How do you cover a patch of exposed leucines, isoleucines and valines when arginines and polar side chains are scattered among them? That is the problem on this largely helical face of a PIN domain-containing protein from Paenibacillaceae, and the binder is a nanobody. All structures and outcomes here are computed predictions, with nothing measured at the bench.

Target: MTRNHSGYLFDSNIVIAILDNDHAAVKLVRQAQEEQRRIFFSTITECEVLSGVKHNQFLIAERLFSPRHMIHVDSAVSRKAASMQSEQRSKGRKIKTPDALIIATASTANLVLVSRDSDMNFVTNEYGMTLLKI

Starting nanobody: QVQLVESGGGLVQAGDSLRLSCAASGLTDSIYFLGWFRQAPGREREFVASIFLLLGDTYGTDSVKGRFAISRDNAKNTMYLQMNSLKPEDTAVYYCAAKEGATDLGRWDYWGQGTQVTVSS

A model of the two together, with the target as the first chain:
């Protein structure tokens, strides 16, 4: 039984939570599997997570970041991230480039952005994106 | 409580196929891997194949690559090892195992009783 659900893009704090066996993050992954939703990660997130991964987390991280789950940053994503940064700067909000690239990745791929970052709320109201906070 | 029960072993001839089953019950959210290991007489237990439960990816050791395939039926809580082109050196007791995500590399936390596979030349 297949549902027509958008996939998820997990940001760095969600991946770190999975590595630490956080109940809410693992429950979300289980629910995504039940709903047949794909889970993806930006190569930006790969960089941020792997830079801090501990020895006992290497196997899990390697399996999470296998190529079929990765979305690369291309020029279309970069240009969208730049546009978002410019628009938000004019409104007094400074978005760091890694965050802008992750947001633009989710927007371009029509994915649900999954994060614990309260600073992401503007994406729903201003860009029509779906944000799932856990 | 995690329980793992293997079945499907037996005596076959070289070149035959065999499918092993592992009935897994009691899996908790902390279990990130299911896998197959094997142990031939006088040898150490060796890794064969695994499934990363969070995303469904599979992995197999080089000596069985292209011949063995691991799969899972979530509806039945059953993991399978499809073994094709069997060789006498595949003779071993095959074990189903489960690993928690937080435990040390190379240490699997739960084990089945094993099922014997014997491949005659």

Numbering runs sequentially along each chain, without an antibody scheme. Each design changes the current lead and is compared with it.

L105I, in CDR3, is predicted to be beneficial. Both side chains rest on target L59, so isoleucine's branching may simply fit better. Binder D29 also gains a hydrogen bond to target H23. This becomes the current lead.

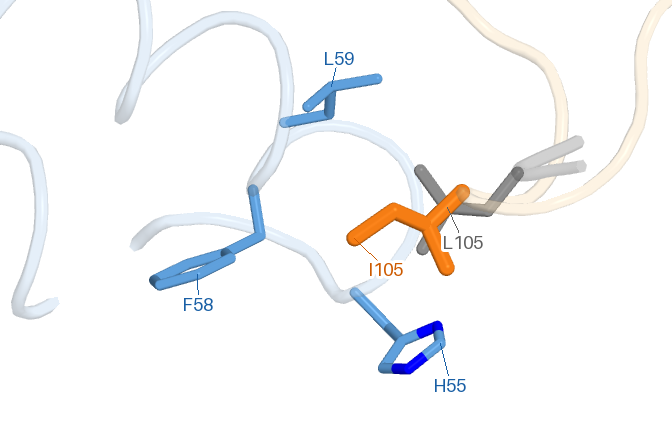
L105I near target H55, F58 and L59, with the old side chain gray, the new one orange and the target's residues blue. Only one of the repeated predictions is pictured each time, with dashes for its possible hydrogen bonds; the text goes by what most predictions agree on, which may be fewer bonds.

L54K+Y59D, both in CDR2, comes out behind in the prediction. Where leucine only grazed the target, lysine hydrogen-bonds to its N21 and I18 backbone. However, aspartate gives up the tyrosine's packing on target R63, the pose shifts, and binder D29 loses its salt bridge to target R30. Either change could be responsible.

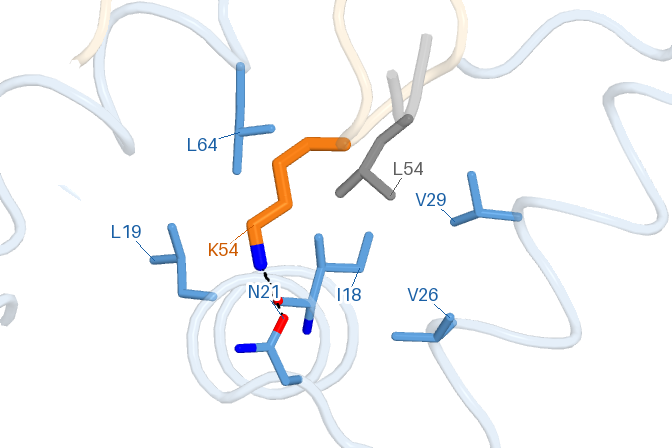
L54K with target I18, N21, V26 and L64.

L55T+T103L, in CDR2 and CDR3, is computed to be strongly unfavorable. No reliable binding pose emerges. Binder L55 had covered target I39, F41, L64 and H69, while T103 only brushed target N56, so a small polar residue at the greasy spot is the likelier culprit.

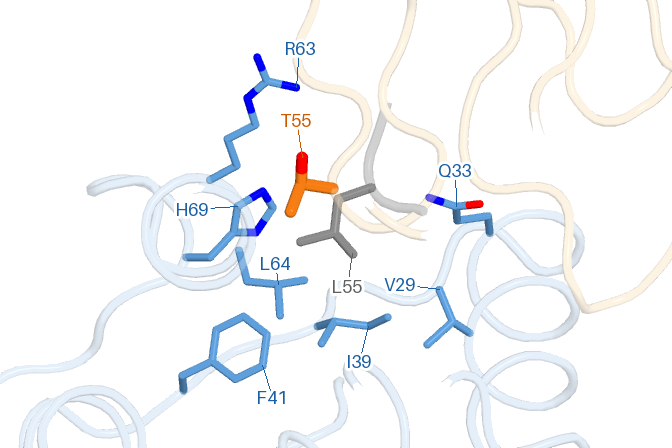
L55T with target I39, F41, L64 and H69.

L55V alone is predicted to be strongly deleterious. Again the model cannot place the binder with confidence. Valine is hydrophobic but shorter, and in this lead it may not reach the cluster around target I39 and F41.

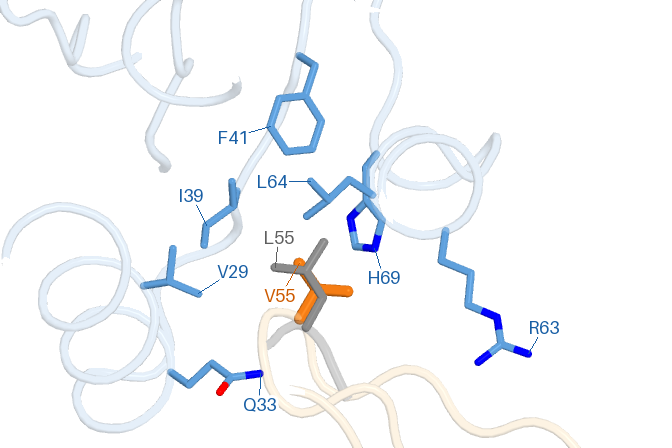
L55V beside target I39, F41 and L64.

L54Y+D57S, in CDR2, falls behind in the prediction. Tyrosine lies across target V26, V29 and R30, but serine cannot keep the aspartate's salt bridge to target R68 and also loses its hydrogen bond to H69. The pose shifts, and the new packing apparently fails to compensate.

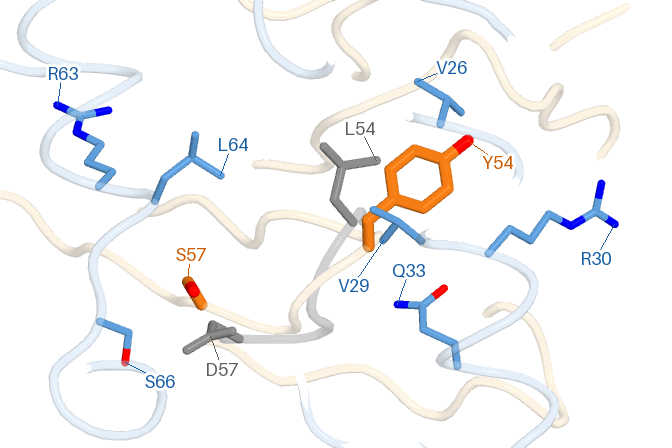
L54Y+D57S with target V26, V29, R30 and S66.

D29Y, in CDR1, is computed to be unfavorable. It trades a salt bridge to target R30 and a hydrogen bond to H23 for packing on K27 and R30, plus a backbone hydrogen bond to R30. Binder F33 and D57 lose some packing too, which may tip the balance here.

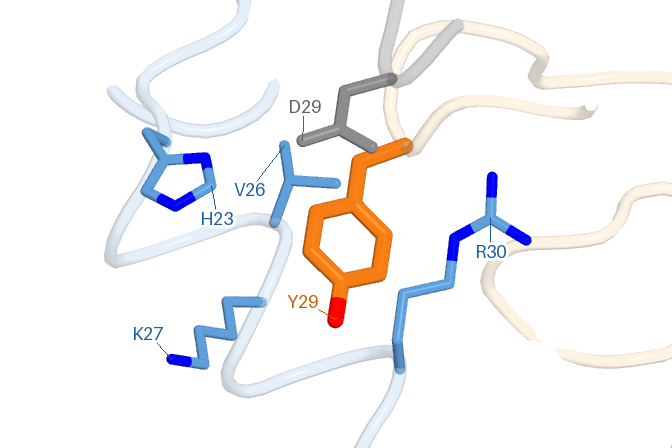
D29Y with target H23, K27 and R30.

D57S+Y59F lands far behind in the prediction. Phenylalanine still sits on target R63, as tyrosine did, but serine abandons target R68 and H69 for L64 in a shifted pose. Both designs carrying D57S fare poorly, which suggests the acid matters, though neither isolates it.

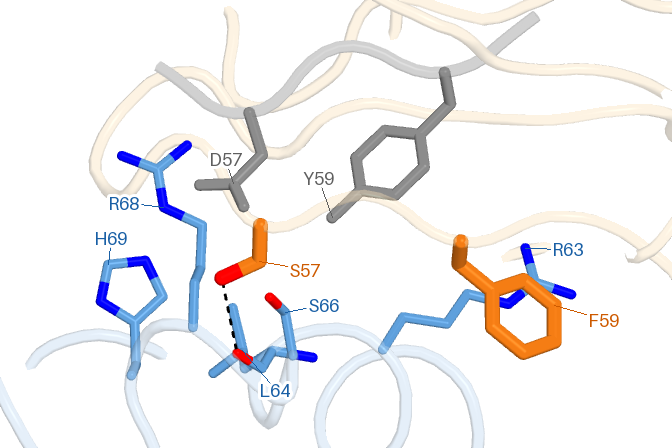
D57S+Y59F with target R63, L64, R68 and H69.

Y59E is predicted to be deleterious. Glutamate lies against target R63 without forming a salt bridge, and binder D29 loses its hydrogen bond to target H23. A flat ring probably suits this arginine better than an opposite charge does.

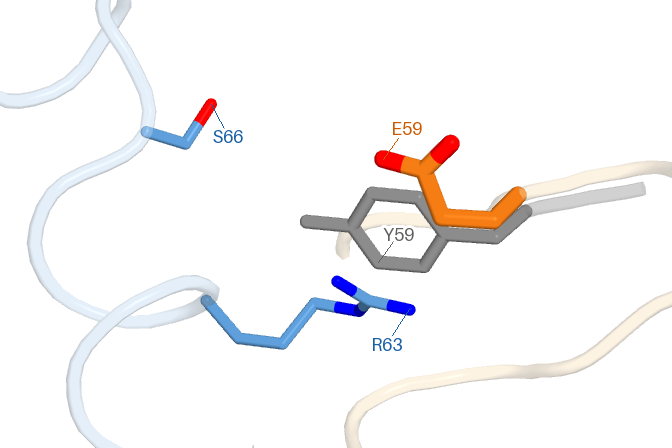
Y59E next to target R63 and S66.

Y32F+L55V, in CDR1 and CDR2, comes out ahead in the prediction. Without its hydroxyl, binder residue 32 gives up hydrogen bonds to target N21 and the I18 backbone, and packs on I18 and V26. In the shifted pose, valine contacts target L64 and H69, while its backbone hydrogen-bonds to R68 and H69. Since L55V alone did so badly, Y32F plausibly lets the binder settle where a shorter side chain works. Both changes join I105 in the current lead.

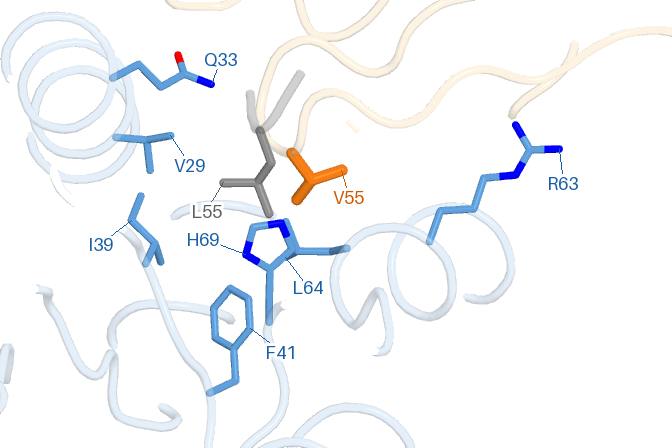
L55V with target F41, L64 and H69.

The reversion I105L is computed to be unfavorable. Isoleucine now touches target L59, I60 and R63, whereas leucine reaches only the first two, again suggesting that shape matters here.

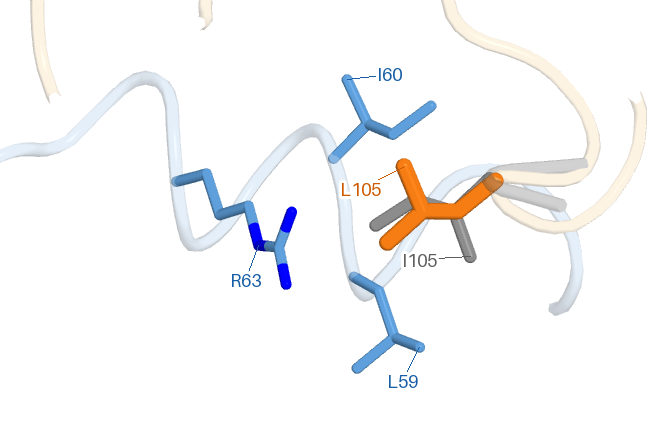
I105L with target L59, I60 and R63.

D57Q+T103Q is predicted to be strongly deleterious. The model finds no convincing complex. Binder D57 had hydrogen-bonded to target S66 and paired with R68, while T103 rested on target N56. Losing the charge is a reasonable suspect, though the changes are confounded.

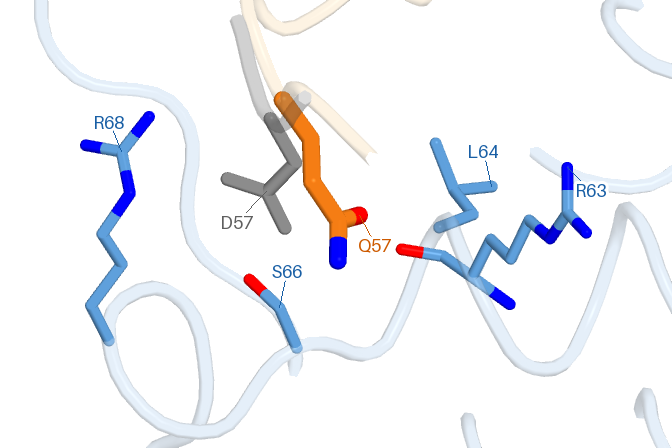
D57Q near target S66 and R68.

D29S+D104G, in CDR1 and CDR3, trails far behind in the prediction. The binder's placement becomes uncertain. D29 had packed on target R30, and D104 shared a backbone hydrogen bond with target N56. Serine offers less surface and glycine may loosen the loop, so both could contribute.

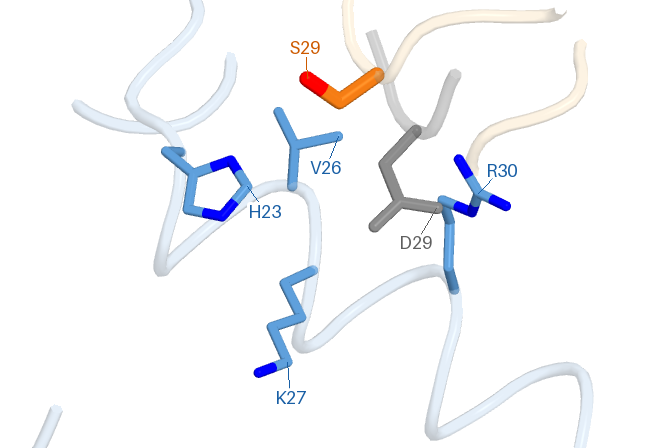
D29S with target V26, K27 and R30.

F32W+E100P is computed to be highly unfavorable. The binder adopts a different pose, with tryptophan on target V29, L64 and H69 instead of I18 and V26. In CDR3, E100 had no stable contact and proline merely skims target Q33. The larger ring may not fit, or proline may distort the loop.

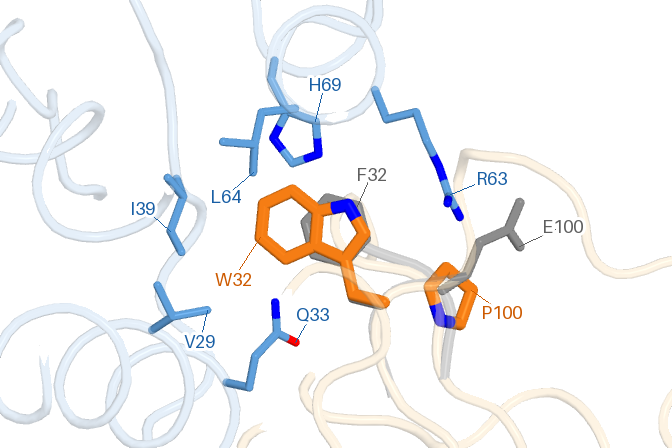
F32W+E100P with target V29, Q33, L64 and H69, the old binder laid onto the new pose.

D29Y+L54I is predicted to be beneficial. Tyrosine keeps the backbone hydrogen bond to target R30, extends the packing to K27 and Q31, and hydrogen-bonds to Q31. Isoleucine retains target V29 and L64 and adds R30, though the backbone bond to Q33 goes. D29Y was unfavorable earlier, so its value seems to depend on the surrounding residues. Both changes enter the current lead.

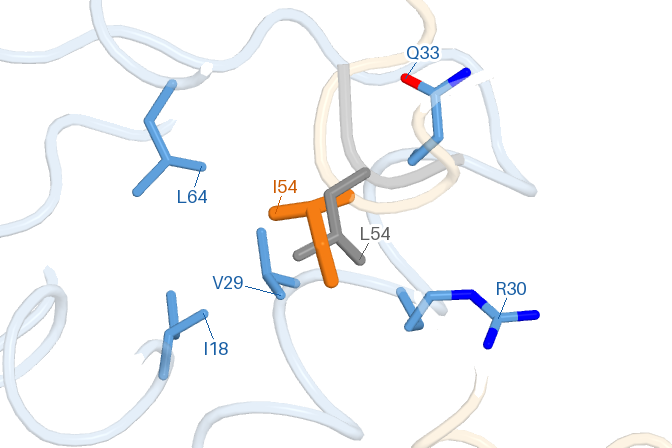
L54I with target V29, R30, Q33 and L64.

T103Q+I105L is predicted to be neutral. Glutamine packs on target N56 and Q57 as threonine did, and leucine matches isoleucine on L59, I60 and R63. The contacts don't explain why leucine is tolerated this time. Tolerance of glutamine hints that D57Q drove the earlier loss, albeit in another background. The current lead stays.

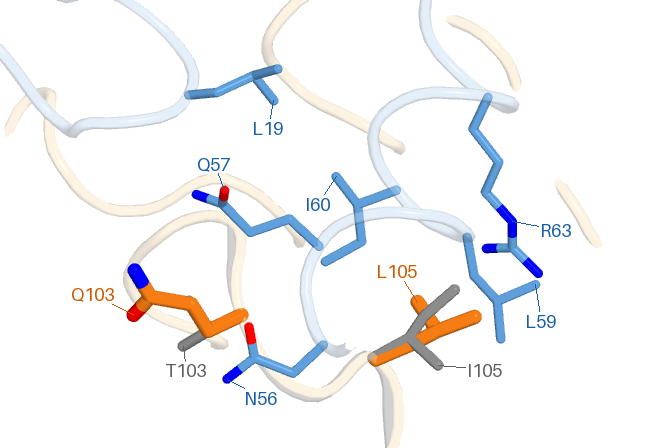
T103Q+I105L with target N56, Q57, L59, I60 and R63.

F52N+G101F, in CDR2 and CDR3, comes out far behind in the prediction. No dependable pose is found. Binder F52 had spanned target I60, R63 and L64, a surface asparagine is poorly suited to cover. G101 only grazed target I60, but a ring there may crowd the interface.

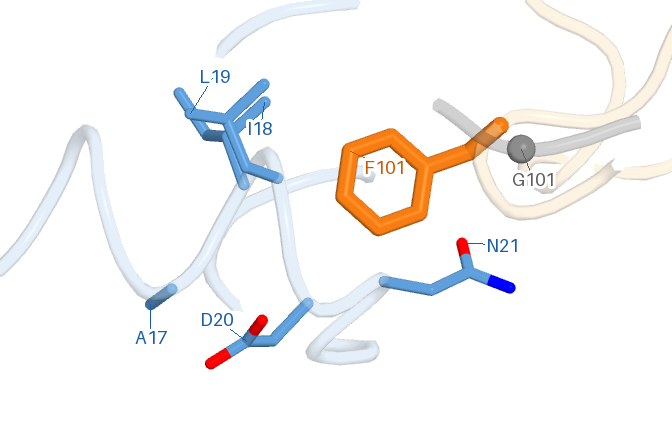
G101F near target I18, L19 and N21, the variant laid onto the earlier design's pose.

Y29M+F33R, both in CDR1, is computed to be strongly unfavorable. The model again cannot settle on a pose. Methionine lacks the ring and hydroxyl that tyrosine offered target K27, R30 and Q31, and arginine brings charge to where binder F33 packed on target I60. Either could hurt.

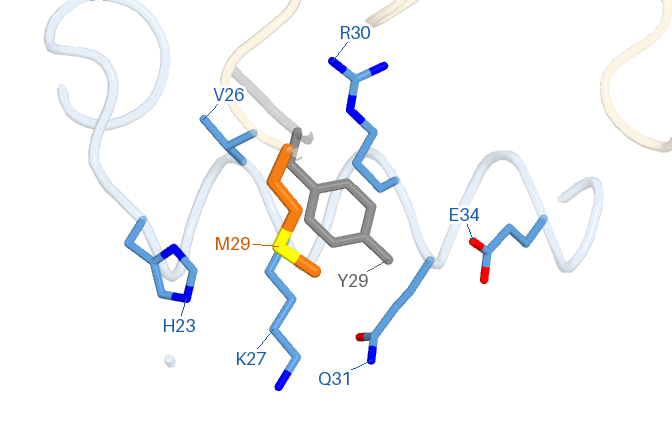
Y29M with target K27, R30 and Q31.

The reversion Y29D is predicted to be deleterious. The salt bridge to target R30 returns, but contacts with K27 and Q31 disappear, and binder T28, L53 and I54 lose their hold on R30. This isolates tyrosine's benefit in this background, where it probably helps gather several residues around the arginine.

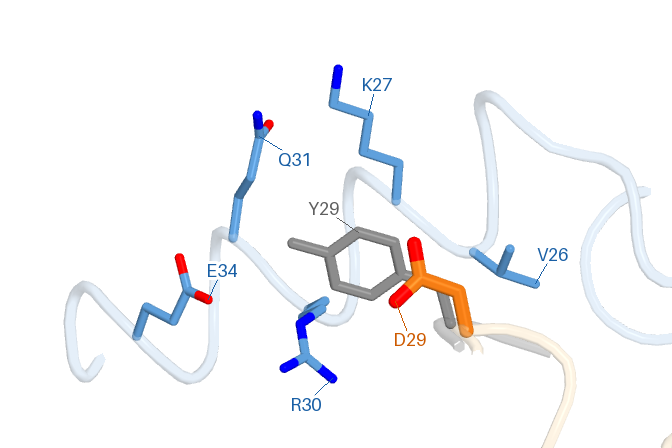
Y29D with target V26, K27, R30 and Q31.

The best design overall carries D29Y+Y32F+L54I+L55V+L105I. It comes out far ahead of the start in the prediction, with a confidently modelled interface.

Final nanobody: QVQLVESGGGLVQAGDSLRLSCAASGLTYSIFFLGWFRQAPGREREFVASIFLIVGDTYGTDSVKGRFAISRDNAKNTMYLQMNSLKPEDTAVYYCAAKEGATDIGRWDYWGQGTQVTVSS

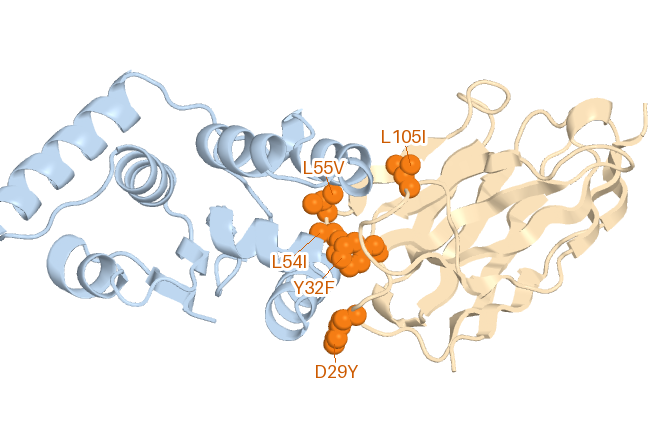
The final complex, with the target pale blue, the binder pale orange and side chains that differ from the start as orange spheres.

For this target, the predictions favor a hydrophobic center: binder F32 on target I18 and V26, F33 and F52 on I60, and aliphatic side chains at binder 54 and 55 against V29, L64, F41 and H69. At binder 105, isoleucine does at least as well as leucine on the helix bearing target L59.

The target's arginines appear to want different partners. R68 is modelled in a salt bridge with binder D57, and every design replacing that acid falls behind, always with a second change present. R63 favors binder Y59 over an acid. R30 favors tyrosine at binder 29, but only in the background containing F32, I54 and V55.

The predictions argue against polar or charged replacements in the hydrophobic center and against bulky or backbone-altering changes at binder 32, 100, 101 and 104, though that evidence comes from paired changes. They also argue against judging a change out of context, since L55V and D29Y each lose alone and both end up in the best design.